A histidine in a surface loop of bacterial glutaredoxin sits amid the site studied here, with helices and a strand edge nearby. The binder is an antibody Fv.

Target: MSSVPVLMYSTPSCPYCRMAESLLRSKGVTPEQIRIDRDPQQRQVMTTRSHGRHTVPQIFIGEQHVGGYDDLAALDKKGLLDGLLRGKS

Starting design: VH: EVQLVQSGAEVKKPGESLRISCKGSGYNFTGRPLEWVRQMPGKGLEWMGDIRILLDKATYSPSFQGHVTISADKSISTAYLQWSSLKASDTAMYYCARDLFRGNQLKNYWGQGTLVTVSS VL: DIVMTQTPLSLPVTPGEPASISCKSSQSLVDDEFNVNLLTWYLQKPGQSPQLLIYWASTRASGVPDRFSGSGSGTDFTLKISRVEAEDVGVYYCQNRYYGQFTFGQGTKLEIK

Co-folded model of the target and the binder:
């Protein structure tokens, strides 16, 4: 079944990025990752798309900005994550 | 087309409550935070705070923390700014605003403003 | 709270002349390693809502004439208008977009003299 694209901004040594990836994989989703370590353009884009948030991870499901790992986990706890991953919001 | 349409002007007395609204259309309403900005008569712009609508989570400038409430009803694509007890110093123009980053370009949208007059 | 300080606060200009507005932040708007500057400029024309002019310190928003330019990094930023036109009157604001409290400068009122 097709799912909504999932994008995560990350760095190689990011524990919360690994936790976010693990959560998404538990839902059958492998996020596309954009590395921002030493890439000013991607960091600038991430921070702009994330409403001034400049830390990793930053997670997008389609056009929906979710936030970081804590935000992703909160959505899952509220039972809202599965719907977003399938394109329901 | 993206639009933010605000509720009409208000004339109130000190101590009264008020809720003003900002209705968004032409985009995914929950996809980005919605911001509120105050402009007192003859003064500059002041960022009041925003709301992350999907998570129902508001963030406030320290100057406004505890003085206003920012909320939203995603079922009708509407954000709110609310006072439980207005003061004369709340007399101002209030704008809602949001951005959209798409195609490596930033666009920025503002409501038309809501004039709130609080007079004794 | 981050403070954005604009100078001058009032800027009378003869049409066709250049104009320059300074904005200083109390904290760097970027990590120096990455040279990323989330500083935004707006114009509020008389009786209108603000409109976006410049973002990322130097990138013109769509539809903004090329007589507007932005520069600067870290804490010191400048908006320049190469040749002021009558339609440029209004109040110019800088705004921090890097920290989660998006503080505006006080505004610079540009007037034709």
């Amino acid at each position: 079944m097709s799912s909504v694209p999932v994008l995560m901004y990350s760095t190689p040594s990011c524990p919360y990025c690994r936790m976010a990836e693990s959560l998404l994989r538990s839902k059958g989703v492998t996020p596309e990752q954009i590395r921002i370590d030493r890439d000013p353009q991607q960091r600038q884009v991430m921070t702009t798309r994330s409403h001034g948030r400049h830390t990793v991870p930053q997670i997008f499901i389609g056009e929906q900005h979710v936030g970081g790992y804590d935000d992703l986990a909160a959505l899952d706890k509220k039972g809202l994550l599965d719907g977003l991953l399938r394109g329901k919001s | 087309e993206v639009q933010l349409v605000q509720s009409g002007a208000e004339v109130k007395k000190p101590g009264e409550s008020l809720r003003i609204s900002c209705k968004g259309s032409g985009y995914n309403f929950t996809g980005r935070p919605l911001e509120w900005v105050r402009q007192m008569p003859g003064k500059g712009l002041e960022w009041m705070g925003d709301i992350r609508i999907l998570l129902d989570k508001a963030t406030y400038s320290p100057s406004f923390q505890g003085h206003v409430t920012i909320s939203a009803d995603k079922s009708i694509s509407t954000a709110y700014l609310q006072w439980s007890s207005l003061k004369a110093s709340d007399t101002a123009m209030y704008y809602c605003a949001r951005d959209l980053f798409r195609g490596n370009q930033l666009k920025n949208y503002w409501g038309q403003g809501t004039l709130v007059t609080v007079s004794s | 709270d981050i403070v954005m300080t604009q100078t001058p606060l009032s800027l009378p200009v003869t049409p066709g002349e250049p104009a320059s507005i300074s904005c200083k932040s109390s904290q760097s708007l970027v990590d120096d390693e990455f040279n990323v500057n989330l500083l935004t400029w707006y114009l509020q024309k008389p009786g209108q809502s603000p409109q976006l002019l410049i973002y990322w310190a130097s990138t013109r928003a769509s539809g903004v004439p090329d007589r507007f330019s932005g520069s600067g990094s870290g804490t010191d930023f400048t908006l320049k208008i190469s040749r002021v036109e009558a339609e440029d009157v209004g109040v110019y604001y800088c705004q921090n977009r890097y920290y989660g409290q998006f503080t505006f400068g006080q505004g610079t009122k540009l007037e034709i003299k």

All structures and outcomes here are computed, and none is measured. Heavy- and light-chain residues carry the prefixes H: and L:, and unprefixed residues belong to the target. Numbering runs sequentially along each chain. Each mutant is compared with the parent, the best design so far.

## Mutant 1

H:D50E with L:R97T is predicted to bind far more weakly. In the parent, H:Asp50 of CDR-H2 hydrogen-bonds to His51, while L:Arg97 of CDR-L3 only grazes His51 and Gly52. Glutamate keeps the charge but may overshoot the histidine. The mutant has no reliable pose, and the two effects cannot be separated.

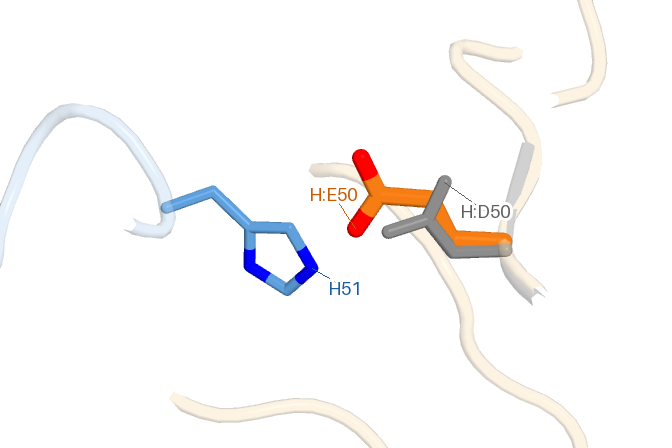
H:D50E near His51, overlaid on the parent's pose, with the old side chain gray, the new one orange and target residues blue. Only one of the repeated predictions is pictured each time, with dashes for its possible hydrogen bonds; only those that persist from model to model count as bonds in the text.

## Mutant 2

H:R32K is expected to reduce affinity sharply. H:Arg32 of CDR-H1 lies against Arg49 and hydrogen-bonds to the backbone of Thr48 and Arg49. Lysine's shorter side chain may not reproduce those bonds, though its placement is uncertain. Keeping the positive charge is evidently not enough.

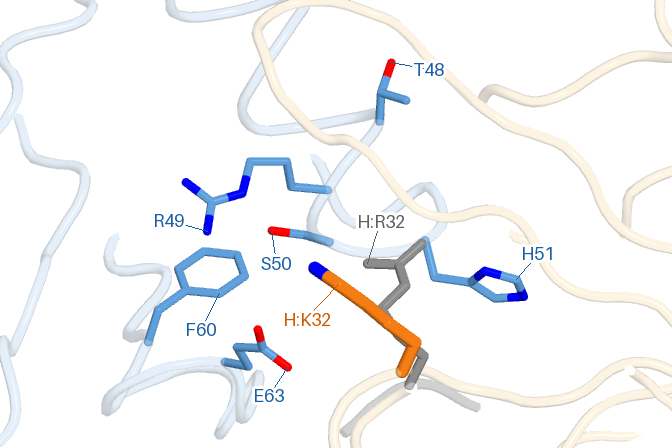
H:R32K with Thr48, Arg49 and His51.

## Mutant 3

Together, H:P33Q and H:E35Y are predicted to be strongly deleterious. H:Pro33 and H:Glu35, at the end of CDR-H1, both rest against His51. The larger side chains may crowd the histidine, but no dependable complex emerges to confirm this.

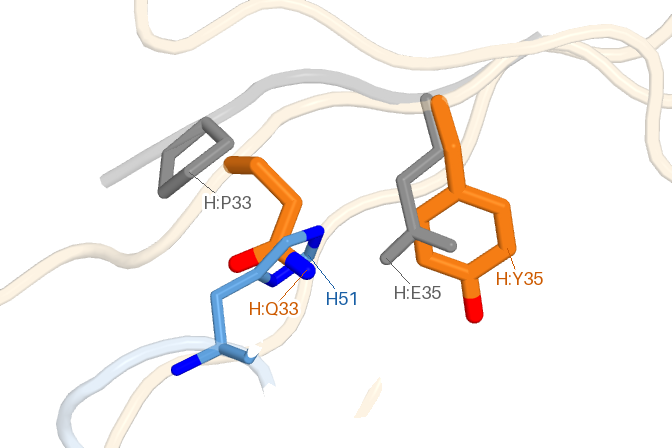
H:P33Q and H:E35Y around His51, overlaid on the parent's pose.

## Mutant 4

H:P33R with L:V36G is predicted to destabilize the complex greatly. A long cation replaces the compact proline beside His51, and glycine removes the CDR-L1 side chain that touches Gln44. Either could be responsible, and the pose is unresolved.

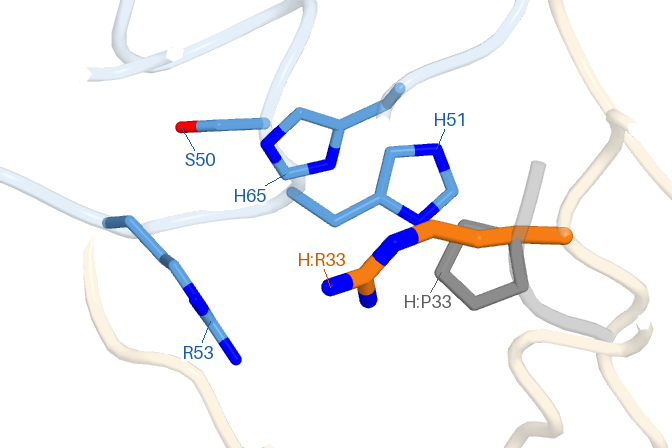
H:P33R with His51, Arg53 and His65.

## Mutant 5

A large loss of affinity is expected from H:L54Y with L:F102W. H:Leu54 of CDR-H2 nestles against Gln64 and Leu75, and L:Phe102 of CDR-L3 covers His51 and Gly52. Both replacements add bulk that may not fit, although the model gives no trustworthy arrangement.

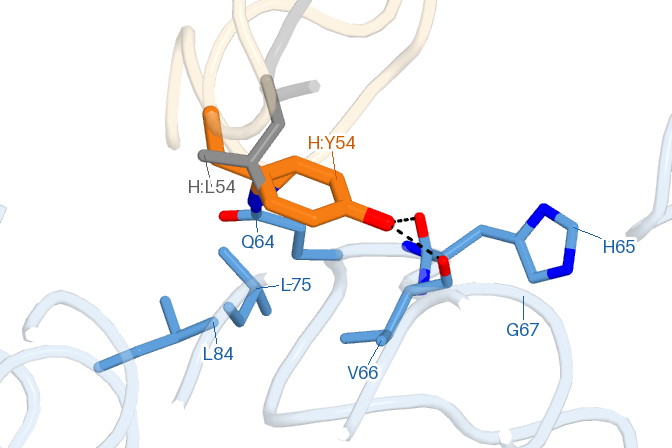
H:L54Y with Gln64, Val66 and Leu75.

## Mutant 6

L:F102V alone is predicted to bind much more weakly. Valine is probably too short to cover His51 and Gly52 as the phenyl ring does, and the Fv no longer settles into a clear pose.

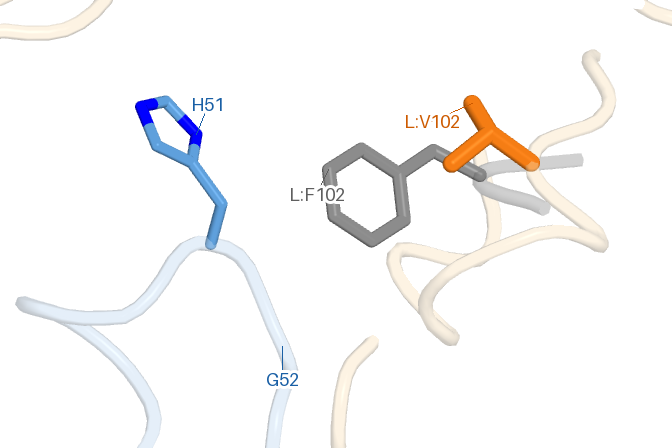
L:F102V with His51 and Gly52.

## Mutant 7

Combining H:L54K with L:F102V is predicted to be highly deleterious. Lysine brings charge to a position beside nonpolar Leu75. However, L:F102V causes a large loss by itself, so this poorly defined complex says little about the lysine.

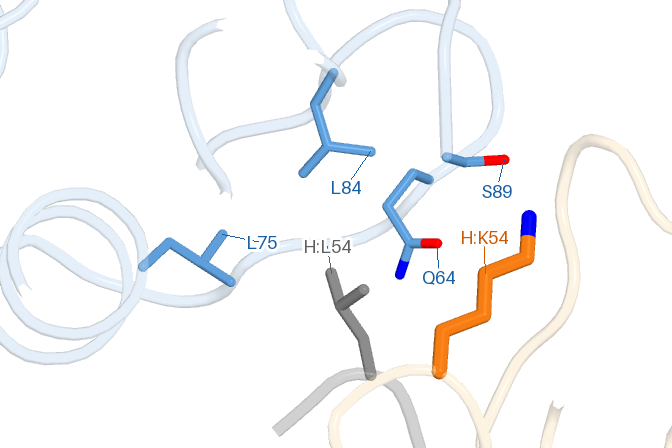
H:L54K with Gln64, Leu75 and Leu84, overlaid on the parent's pose.

## Mutant 8

L:F102L is expected to reduce affinity greatly. Leucine is larger than valine and still hydrophobic, yet it too yields no credible pose. The His51–Gly52 loop seems to prefer a flat aromatic face.

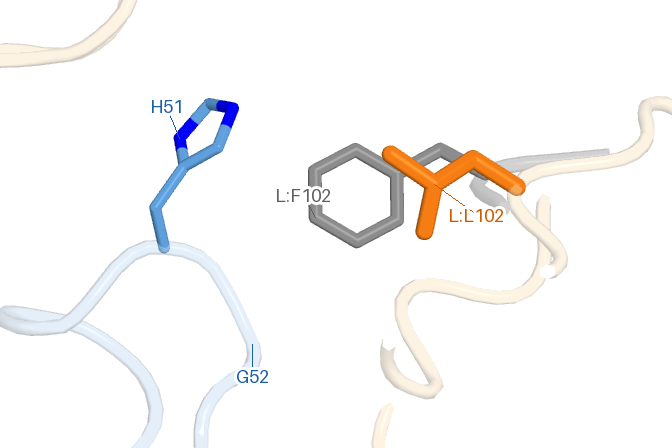
L:F102L with His51 and Gly52, overlaid on the parent's pose.

## Mutant 9

With H:P33L and H:F101I, the Fv is predicted to bind far more weakly. The proline ring next to His51 is lost, as is the CDR-H3 phenyl ring lying across Val45, Thr48 and Arg49. Both positions stay nonpolar, which suggests that shape matters, but the new contacts cannot be determined.

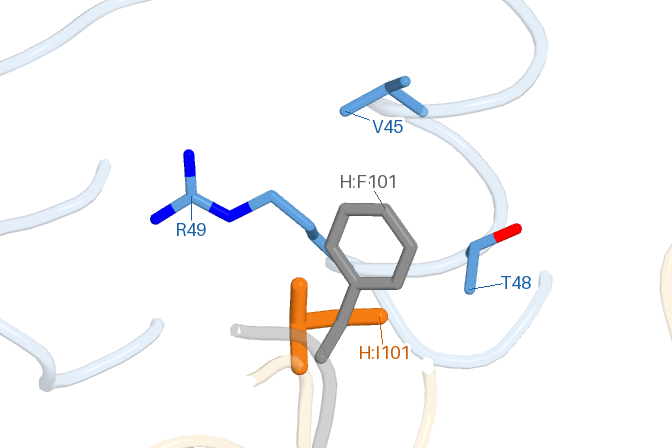
H:F101I with Val45, Thr48 and Arg49, overlaid on the parent's pose.

## Mutant 10

L:W56T is predicted to be deleterious, though with some doubt. L:Trp56 of CDR-L2 spans Gln44, Val45 and Thr48 and hydrogen-bonds to Thr48. Threonine reaches only Gln44, to which it hydrogen-bonds, while L:Tyr55 picks up contact with Thr48. This probably does not make up for the indole's broad coverage of the helix.

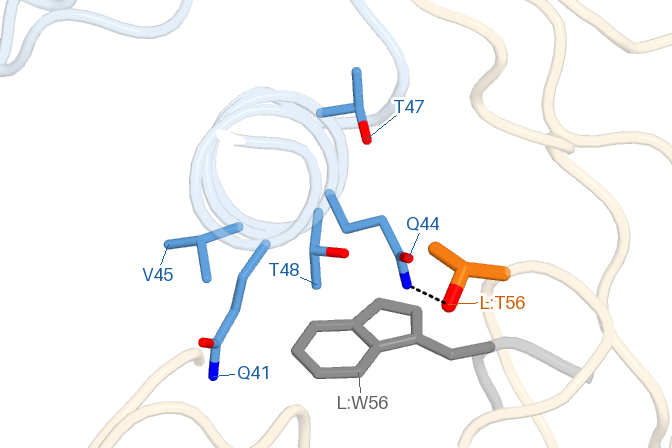
L:W56T with Gln44, Val45 and Thr48.

## Mutant 11

H:L54P is predicted to bind more weakly, although the call is uncertain. The leucine's contacts with Gln64 and Leu75 disappear, and the Fv adopts another pose in which proline just brushes Ser22. Proline may distort CDR-H2 as well as removing a hydrophobic anchor.

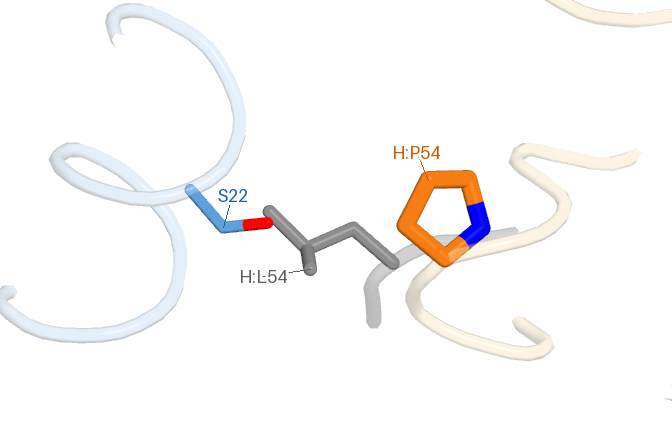
H:L54P with Ser22, with the parent overlaid on the new pose.

## Mutant 12

The pair H:R102S and L:Y98R is predicted to destabilize the complex severely. Serine cannot form the salt bridge that H:Arg102 of CDR-H3 makes with Glu63. In CDR-L3, arginine replaces a ring leaning on His54 and adds charge near an arginine-rich surface. No convincing pose remains to show which matters more.

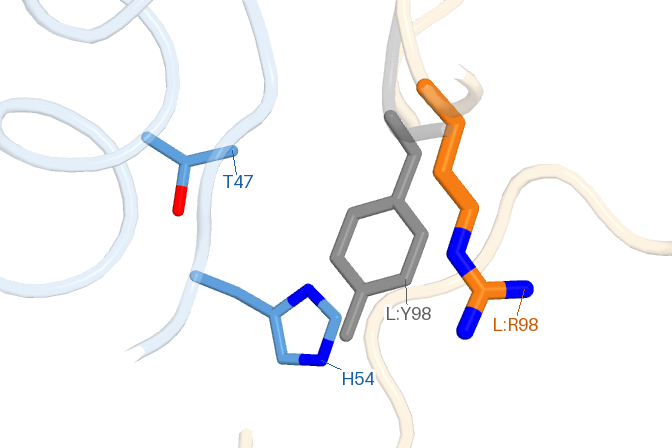
L:Y98R with Thr47 and His54.

## Mutant 13

H:L55F is predicted to bind more tightly. H:Leu55 of CDR-H2 touches Asp71 and Leu75; phenylalanine keeps both and also reaches Val66. The larger ring appears to fill the hydrophobic patch between strand and helix more fully. This mutant becomes the parent.

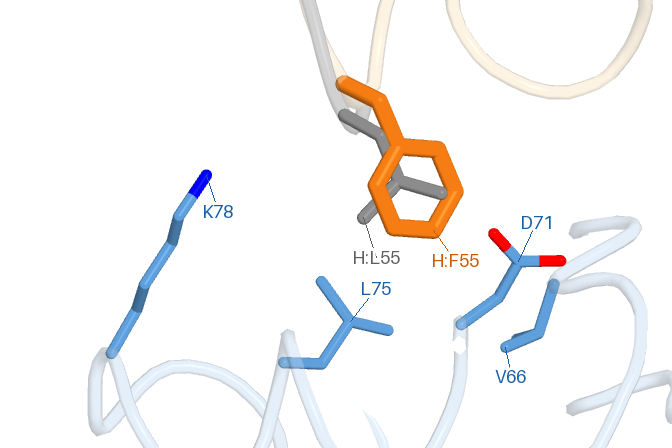
H:L55F with Val66, Asp71 and Leu75.

## Mutant 14

H:N28L with L:F34Y is expected to enhance affinity. In CDR-H1, asparagine only skims Glu63 and Gln64, whereas leucine sits against them, plausibly along their aliphatic portions. In CDR-L1, phenylalanine contacts Asp37, Arg38, Pro40 and Arg43, but tyrosine keeps only Arg43 in this model. The contacts hint at the leucine, but neither replacement is tested alone. Both are carried forward.

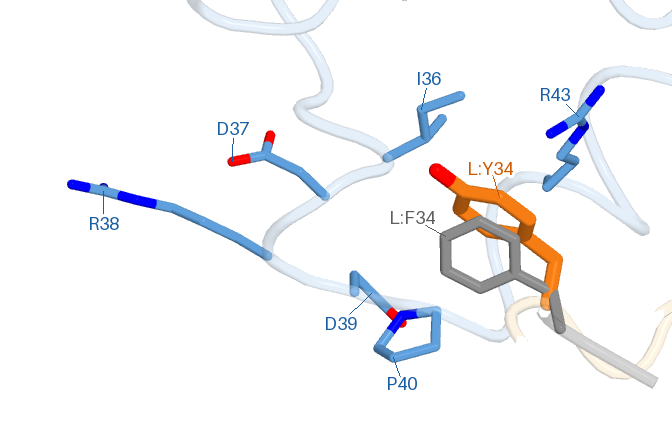
L:F34Y with Asp37, Arg38, Pro40 and Arg43.

## Mutant 15

H:R32Q with L:V36T is predicted to be beneficial. Glutamine keeps the hydrogen bond to the Arg49 backbone, while giving up the bond to Thr48 and the packing against Arg49. It also removes a positive charge beside that arginine, which may ease repulsion and would fit the contrast with lysine. Threonine meets Gln44 as valine does, and L:Tyr99 of CDR-L3 newly engages Gly52 and Arg53. The gain belongs to the pair, and both replacements enter the parent.

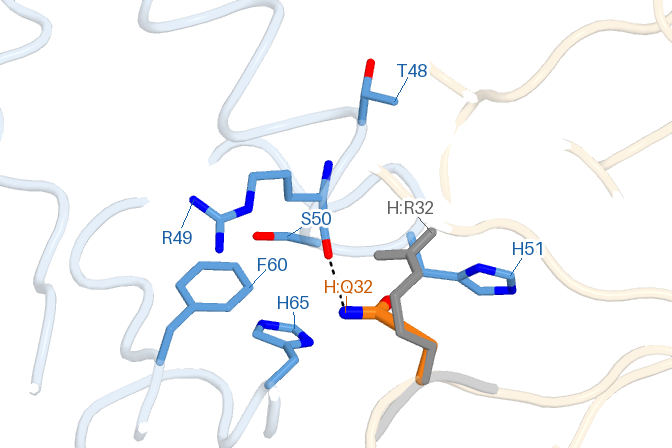
H:R32Q with Thr48, Arg49 and His51.

## Mutant 16

H:F101Q with L:Y34P is expected to reduce affinity substantially. H:Phe101 contacts Val45 and Arg49; glutamine touches Thr48 and Arg49 but leaves the hydrophobic valine. L:Tyr34 rests on Pro40 and Arg43 in this parent, whereas proline makes only glancing contact with Pro40. Losing both rings from this helix plausibly explains the drop.

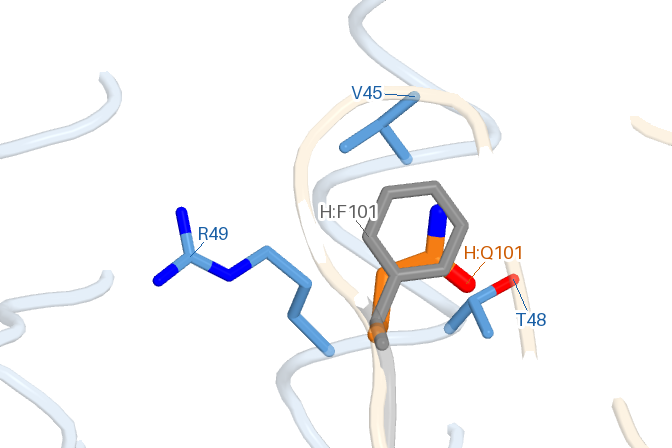
H:F101Q with Val45, Thr48 and Arg49.

## Mutant 17

H:G31L with H:P33K is predicted to bind much more weakly. H:Gly31 forms a main-chain hydrogen bond with His65, a close approach that a side chain might obstruct. Lysine puts length and charge where proline meets His51. Without a well-defined pose, both explanations stay tentative.

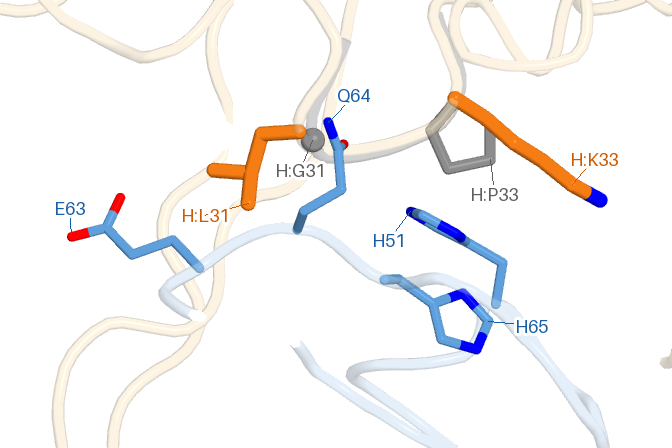
H:G31L and H:P33K with His51, Gln64 and His65.

## What the target wants

The best design is mutant 15, which carries H:N28L, H:R32Q, H:L55F, L:F34Y and L:V36T. It is predicted to bind far more tightly than the starting design, with a confidently modelled interface.

Final design: VH: EVQLVQSGAEVKKPGESLRISCKGSGYLFTGQPLEWVRQMPGKGLEWMGDIRILFDKATYSPSFQGHVTISADKSISTAYLQWSSLKASDTAMYYCARDLFRGNQLKNYWGQGTLVTVSS VL: DIVMTQTPLSLPVTPGEPASISCKSSQSLVDDEYNTNLLTWYLQKPGQSPQLLIYWASTRASGVPDRFSGSGSGTDFTLKISRVEAEDVGVYYCQNRYYGQFTFGQGTKLEIK

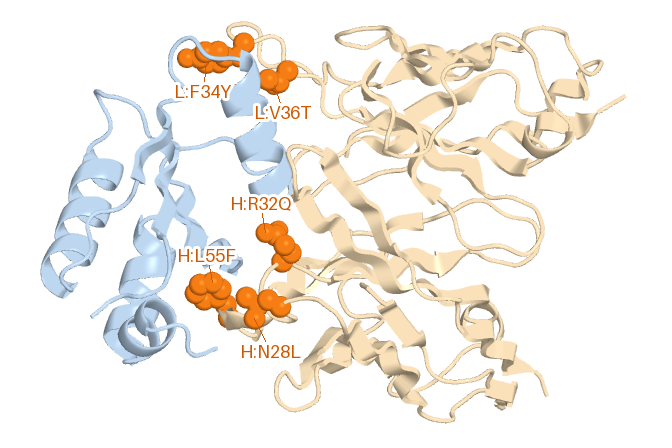
The final complex, with the target pale blue, the binder pale orange and side chains that differ from the start as orange spheres.

The predictions favor a close fit around His51, with H:Pro33, H:Glu35, a hydrogen bond from H:Asp50 and the ring of L:Phe102. Beside it, L:Tyr99 hydrogen-bonds to Gly52 and Arg53. Along the strand, H:Thr30 and H:Gly31 bond to Gln64 and His65, with H:Leu28 alongside. The Val66–Leu75 patch suits hydrophobic side chains, H:Leu54 and especially H:Phe55.

On the helix from Pro40 to Arg49, the models favor the aromatic rings of L:Tyr34, L:Trp56 and H:Phe101, with neutral H:Gln32 bonding to the Arg49 backbone. Salt bridges join H:Arg52 to Asp71, H:Arg102 to Glu63 and L:Asp31 to Arg43.

The predictions argue against aliphatic residues in place of L:Phe102, against lysine in place of H:Arg32 and, less firmly, against shrinking L:Trp56 or replacing H:Leu54 with proline. Every mutant that alters H:Pro33 or H:Phe101 also fares badly, though always with a second replacement present.